Biochemist: How does a binder grip a surface crowded with acidic side chains, which are well served by water, and offering only a few greasy patches?

Structural biologist: That is the problem at this site on a Streptomyces type 1 glutamine amidotransferase. All structures and binding outcomes here are computed, not measured.

Biochemist: The target sequence is: MRVAFLVAPEGVEESELTGAWKAVTEAGGEAVLVSTWPGEVLSFRHLDKGERFVVDQVVGEVSAGMFDALVLPGGVANPDHLRTDEEAVDLVKDFVDQGRPVAAICHAPWLLIEAGAVRGRTLTSYPSLATDIRNAGGTWVDEPVRVDSSGPTTLITSRTPHDLPAFTEALVGVFTTAAAAGR

Our starting design, a helical minibinder, is: SEESLKRKFTREEIKKELKAVFRRLIKKLKKEYPFFDEESEKVAREFLEKKYEEVEKTPEPELVLKLLMKFFKELHKSIMDYVEKLEKEYNQ

Backbone model:
């Protein structure tokens, strides 16, 4: 399976990127780092600077059909930047509309909100997004992971790095099934 | 990986993916550049149509992910070169 990881040039929570990345690669998948600019992504460990990661592809040069699935790691500055980038939001929307599963953790569901993918769905997230999700027409739950299959694609959501074991187990299961189906 | 780059696509699938990249880029350009209007989009669409012609002429064994990625970069560059030209004219 070929999995896109969409991140801004800085501000991704390091453990959410590396934890999901490791889970995909250990399952035999190929992880691809997609960003809005070429070069490197600067990750954060909460408010401290983390490691840098080489960008594999720029968002304007990819399509959802090149991948089986999408992972949206969190942080605060990361999804805050991405939600203002039209190409990034439209790429997320394309994954959803084409029935390719999307996993989003922490504040990353801001991108699902901007993509119009939340209405009628049940999600979790970092708790501060609960009102945002409800205002967008979704139902927010306080769960380590929520798998929602009520729309065009399956959405997997989680709250914080503490939820990474549940998040990664769920996304590997969903992504493996979707890739086998030829999506 | 080299194996995933050999993943096969049909001509219709490649055209669909090229159209998706084009649509997203045009939407962004209309939002970000005051000079990029409907006429600009018509000109940009000619680059997409030329890629469709290249797809039709490409032998089926060559219709792989690596080619799709190459066509994306070429289409994006052609449109952004045109935008750069428009920007220079606008700023005069």
């Amino acid at each position: 399976m070929r999995v896109a990881f969409l991140v801004a040039p800085e501000g991704v929570e390091e453990s959410e990127l590396t934890g999901a990345w490791k889970a995909v690669t250990e399952a035999g998948g190929e992880a691809v780092l997609v960003s809005t600019w070429p070069g490197e992504v600067l990750s954060f460990r909460h408010l401290d600077k983390g490691e840098r990661f080489v960008v594999d592809q720029v968002v304007g040069e990819v399509s959802a059909g090149m991948f089986d699935a999408l992972v949206l790691p969190g942080g605060v500055a990361n999804p805050d930047h991405l939600r203002t980038d039209e190409e990034a939001v439209d790429l997320v929307k394309d994954f959803v509309d084409q029935g390719r599963p999307v996993a989003a953790i922490c504040h990353a569901p801001w991108l699902l909100i901007e993509a119009g993918a939340v209405r009628g769905r049940t999600l979790t997230s970092y708790p501060s997004l609960a009102t945002d999700i409800r205002n967008a027409g979704g139902t927010w739950v306080d769960e380590p992971v929520r798998v929602d299959s009520s729309g065009p694609t399956t959405l997997i959501t989680s709250r914080t790095p503490h939820d990474l074991p549940a998040f990664t187990e769920a996304l590997v299961g969903v992504f493996t099934t979707a890739a086998a189906a030829g999506r | 990986s080299e194996e995933s780059l050999k993943r096969k696509f049909t001509r219709e699938e490649i055209k669909k993916e090229l159209k998706a990249v084009f649509r997203r880029l045009i939407k962004k350009l209309k939002k970000e550049y005051p000079f990029f209007d409907e006429e600009s989009e018509k000109v940009a669409r000619e680059f997409l149509e030329k890629k469709y012609e290249e797809v039709e002429k490409t032998p089926e064994p060559e219709l792989v992910l690596k080619l799709l990625m190459k066509f994306f970069k070429e289409l994006h560059k052609s449109i952004m070169d045109y935008v750069e030209k428009l920007e220079k004219e606008y700023n005069q």

The first candidate swaps K to E at position 50 and F to L at position 72.

Structural biologist: It comes out ahead in the prediction and becomes the working design. On the binder's fourth helix, F72 lies against target E61, V62, S63 and M66; the smaller leucine keeps E61 and M66. Position 50 makes no lasting target contact either way, and binder R23 loses its salt bridge to D94. These contacts don't explain the gain, and neither swap can be credited alone.

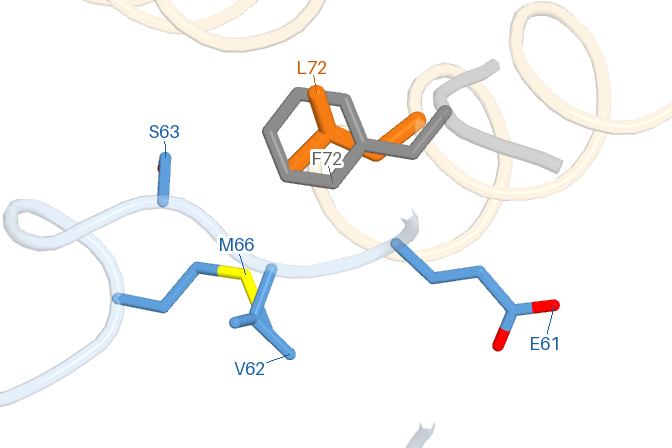
F to L at position 72 beside target E61, V62, S63 and M66, with the old side chain gray, the new one orange and target residues blue. Here and below, any dashes link polar atoms that lie close in one sampled model; only those that persist from model to model count as bonds in the text.

Biochemist: What about R to Y at position 7, F to Q at position 9 and L to W at position 68?

Structural biologist: That falls far behind in the prediction, with no reliable placement on the target. Binder loop residue R7 pairs with target D68, which neutral tyrosine cannot reproduce, while F9 and L68 only graze the surface. Any of the swaps could be responsible.

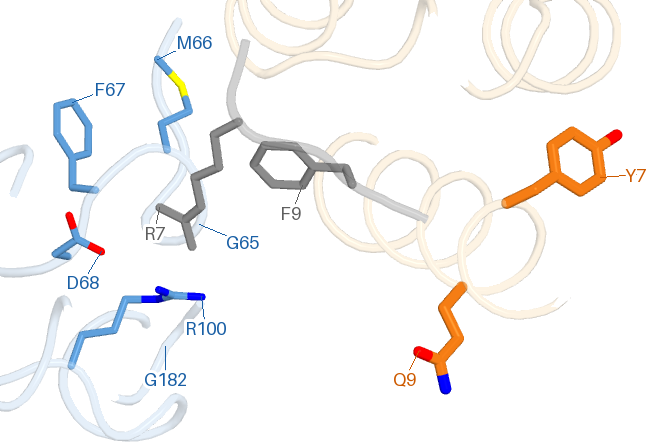
R to Y at position 7 and F to Q at position 9, overlaid on the earlier pose near target G65, D68 and R100.

Biochemist: And A to F at position 20, R to I at position 24 and K to R at position 73?

Structural biologist: Far behind in the prediction, without a dependable pose. On the binder's second helix, R24 hydrogen-bonds to the target's V62 backbone, rests on D90 and L91, and pairs with D94. Isoleucine offers none of that polar chemistry, though changing A20 near D94 or K73 against E61 may also matter.

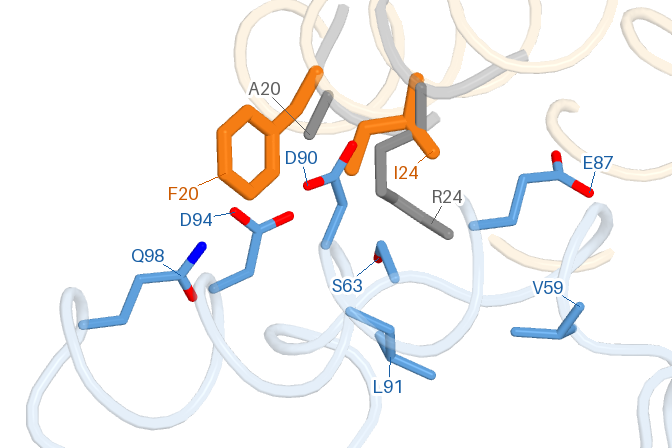
R to I at position 24 and A to F at position 20, overlaid on the earlier pose near target D90, L91 and D94.

Biochemist: Take S to N at position 4 with K to R at position 28.

Structural biologist: The prediction puts it about level, so the working design stays. Asparagine keeps serine's hydrogen bond to target E30 and adds contact with R2. Arginine keeps lysine's salt bridge to target E87 but not the one to D85.

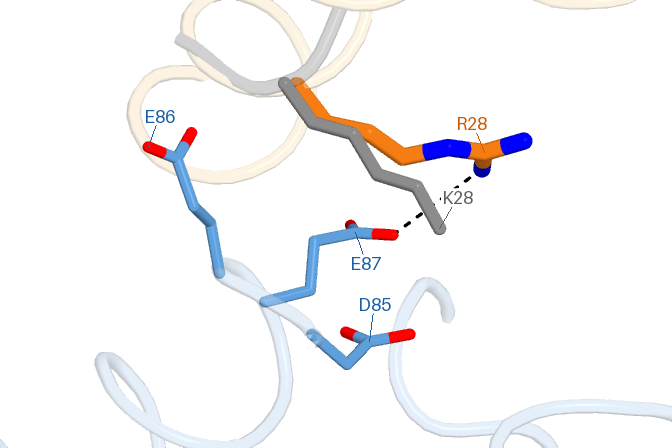
K to R at position 28 beside target D85, E86 and E87.

Biochemist: E to N at position 17, alone?

Structural biologist: It comes out far behind in the prediction. E17, on the second helix, hydrogen-bonds to target S63 and the G65 backbone. With the shorter, neutral asparagine, the binder settles differently and that position meets target P38.

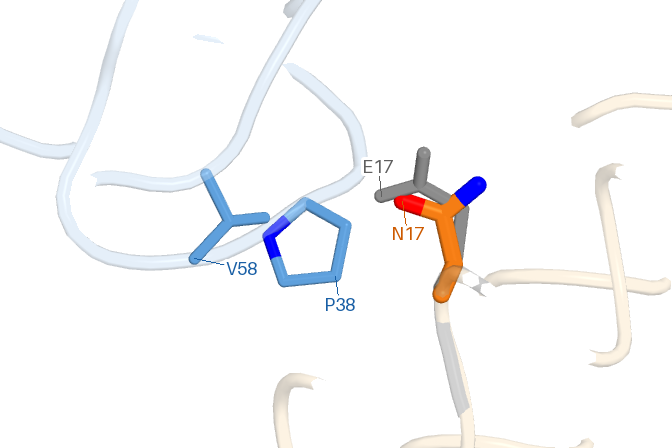
E to N at position 17 near target P38 and V58, with the old binder overlaid on the new pose.

Biochemist: How about F to K at position 9, A to L at position 20 and L to E at position 68?

Structural biologist: This lands far behind in the prediction, with no convincing pose. All three original residues touch the target only lightly, so lost contacts explain little. Charging two hydrophobic positions might disturb the binder's own packing.

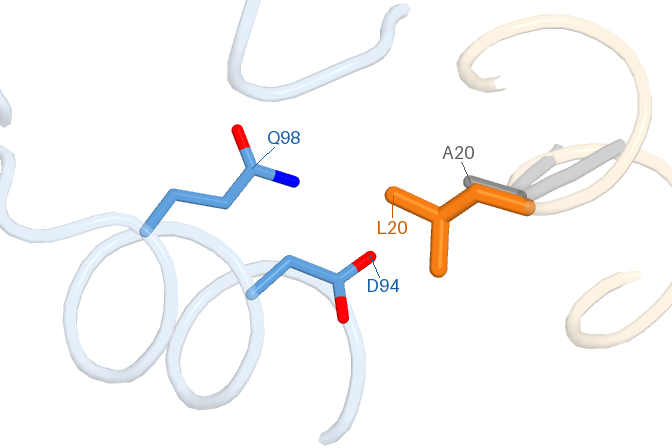
A to L at position 20, overlaid on the earlier pose near target D94 and Q98.

Biochemist: Then F to L at position 9, R to V at position 24 and H to M at position 76?

Structural biologist: The candidate is far behind in the prediction and cannot be placed reliably. Valine lacks R24's reach and charge, a plausible cause, but the swaps also alter binder H76, which lies on target G60 and E61, and F9, near G65.

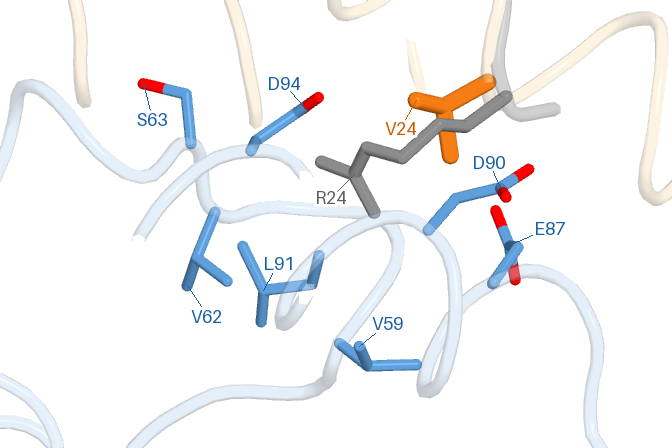
R to V at position 24, overlaid on the earlier pose near target V62, D90, L91 and D94.

Biochemist: What does A to D at position 20 do?

Structural biologist: It comes out ahead in the prediction and joins the working design. Alanine just brushes target D94; aspartate hydrogen-bonds to target Q98, and binder R23 regains its bridge to D94. Those gains apparently outweigh having two carboxylates, D20 and D94, close together.

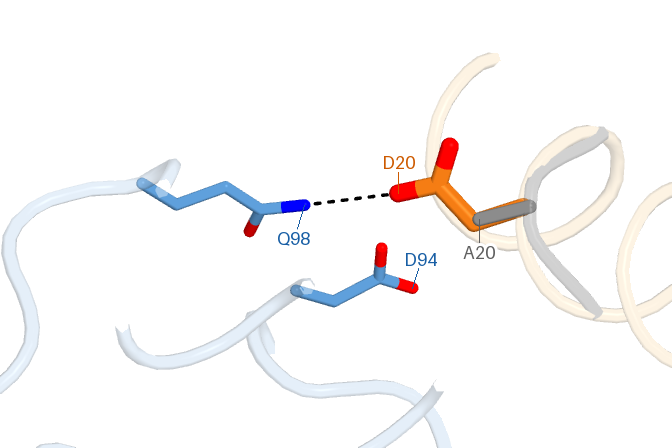
A to D at position 20 beside target D94 and Q98.

Biochemist: Consider S to P at position 1, D to E at position 20 and R to L at position 24.

Structural biologist: The prediction leaves that far behind, with no trustworthy pose. Proline could disrupt S1's backbone hydrogen bond to target E30, longer glutamate could miss Q98, and leucine cannot replace R24's polar contacts. Their effects can't be separated.

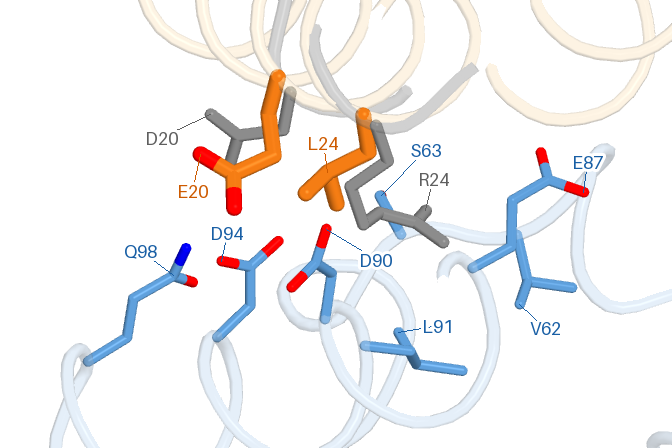
R to L at position 24 and D to E at position 20, overlaid on the earlier pose near target D90, D94 and Q98.

Biochemist: And E to N at position 17, now with D20 in the binder?

Structural biologist: Again far behind in the prediction, this time with no reliable pose. In this setting, asparagine seems unable to stand in for glutamate at target S63 and G65.

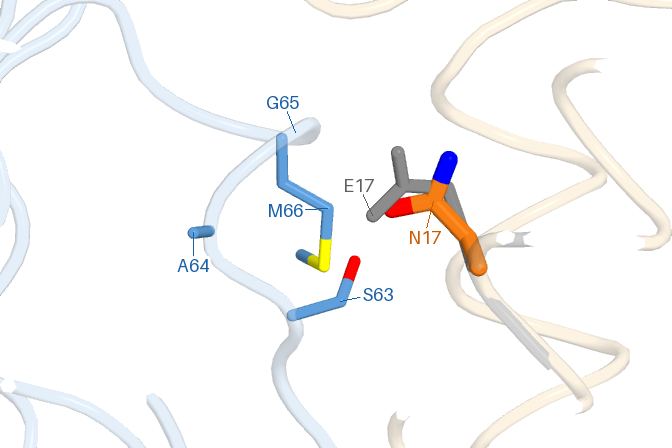
E to N at position 17, overlaid on the earlier pose near target S63 and G65.

Biochemist: L to K at position 65?

Structural biologist: It drops far behind in the prediction. Binder L65, on the fourth helix, nestles against target R2 and M66; lysine hardly reaches R2 and leaves M66. The binder also loses S1's bond to E30 and L72's contact with E61. A positive charge probably suits neither the greasy methionine nor the like-charged arginine.

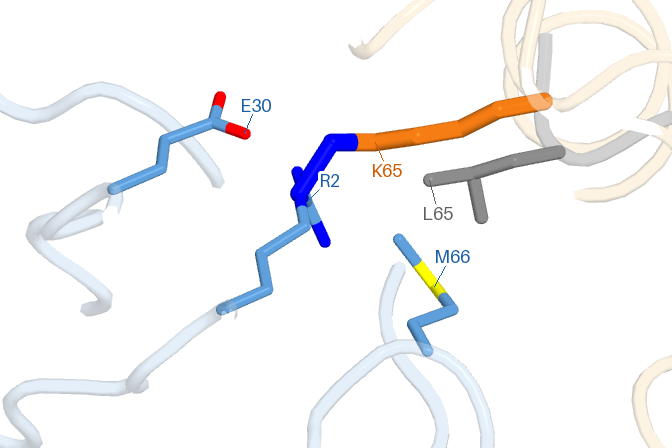
L to K at position 65 near target R2, E30 and M66.

Biochemist: What of E to N at position 17 with K to Q at position 31?

Structural biologist: They come out far behind in the prediction, with placement uncertain. Glutamine cannot form K31's salt bridge to target E86, but the position 17 swap alone does comparable damage, so this says little about K31.

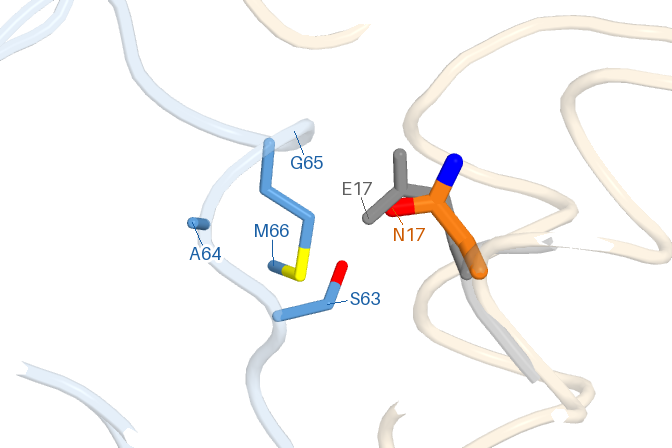
E to N at position 17, overlaid on the earlier pose beside target S63 through M66.

Biochemist: F to Y at position 9?

Structural biologist: Roughly a tie in the prediction, so F9 stays. Phenylalanine skims target G65, whereas tyrosine hydrogen-bonds to its backbone. That bond may merely replace one to water.

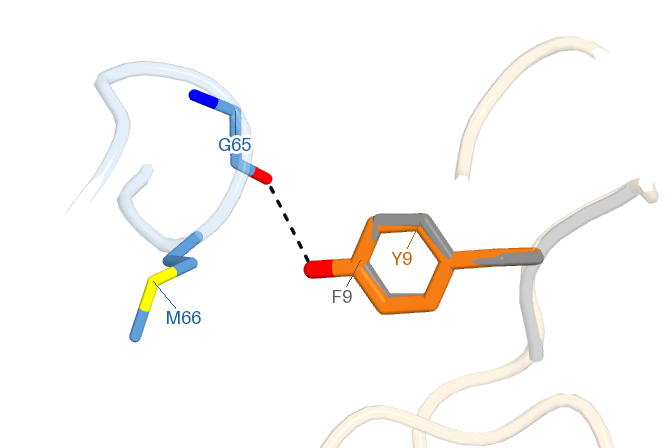
F to Y at position 9 beside target G65 and M66.

Biochemist: Now E to N at position 17, R to Y at position 45 and H to R at position 76.

Structural biologist: This comes out ahead in the prediction, and all three enter the working design. Here N17 keeps glutamate's hydrogen bonds to target S63 and G65. Where histidine rests on target G60 and E61, R76 hydrogen-bonds to the G60 backbone and pairs with E87, although binder K28 loses its bridge to D85. Position 45 has no stable target contact before or after. R76 may hold the pose so that N17 fits, but no candidate isolates it.

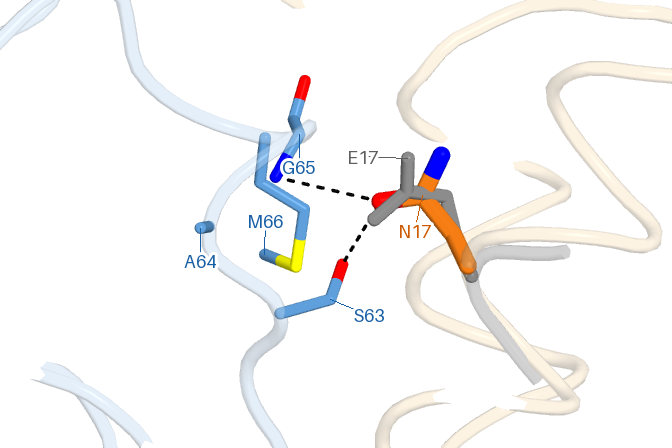
E to N at position 17 beside target S63, A64, G65 and M66.

Biochemist: And R to E at position 7, N to K at position 17 and D to F at position 20?

Structural biologist: Far behind in the prediction, with no credible pose. Glutamate would repel target D68, lysine may fit poorly at S63 and G65, and phenylalanine cannot make the hydrogen bond to Q98. Any could contribute.

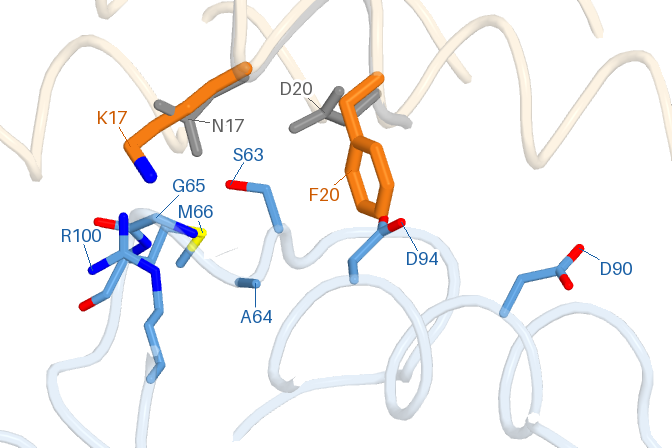
D to F at position 20 and N to K at position 17, overlaid on the earlier pose near target S63, G65 and D94.

Biochemist: Which design is best overall?

Structural biologist: The one carrying N17, D20, Y45, E50, L72 and R76. It comes out far ahead of the start in the prediction, with a confidently modelled interface.

Its sequence is: SEESLKRKFTREEIKKNLKDVFRRLIKKLKKEYPFFDEESEKVAYEFLEEKYEEVEKTPEPELVLKLLMKFLKELRKSIMDYVEKLEKEYNQ

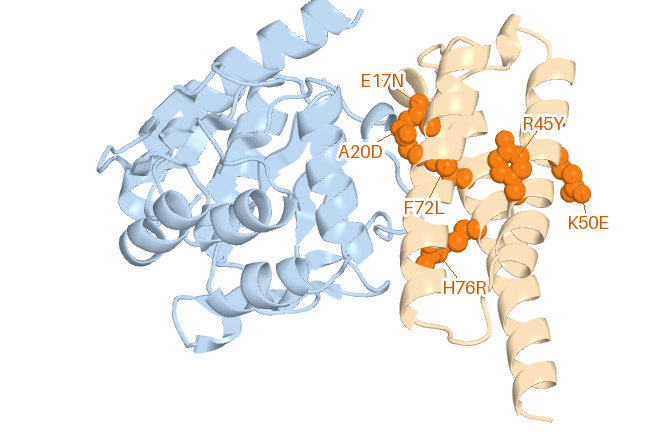
The final complex, with the target pale blue, the binder pale orange and side chains that differ from the start as orange spheres.

Biochemist: So what does this target want from a binder?

Structural biologist: The predictions favor long, positive side chains facing its acids: binder K27, K28, K31 and R76 around target E86, E87 and D90, and R7 at D68. Binder R24 ends up bonding to the V62 and E87 backbones while lying on D90 and L91. They also favor hydrophobic L65, L68 and M69 around target M66, and hydrogen-bonding residues at binder positions 4, 17 and 20 for target E30, S63 and Q98.

They disfavor lysine at binder position 65, and asparagine at 17 without its accompanying swaps at 45 and 76. Hydrophobic replacements at 20 or 24 also look risky, though they appear only alongside other swaps.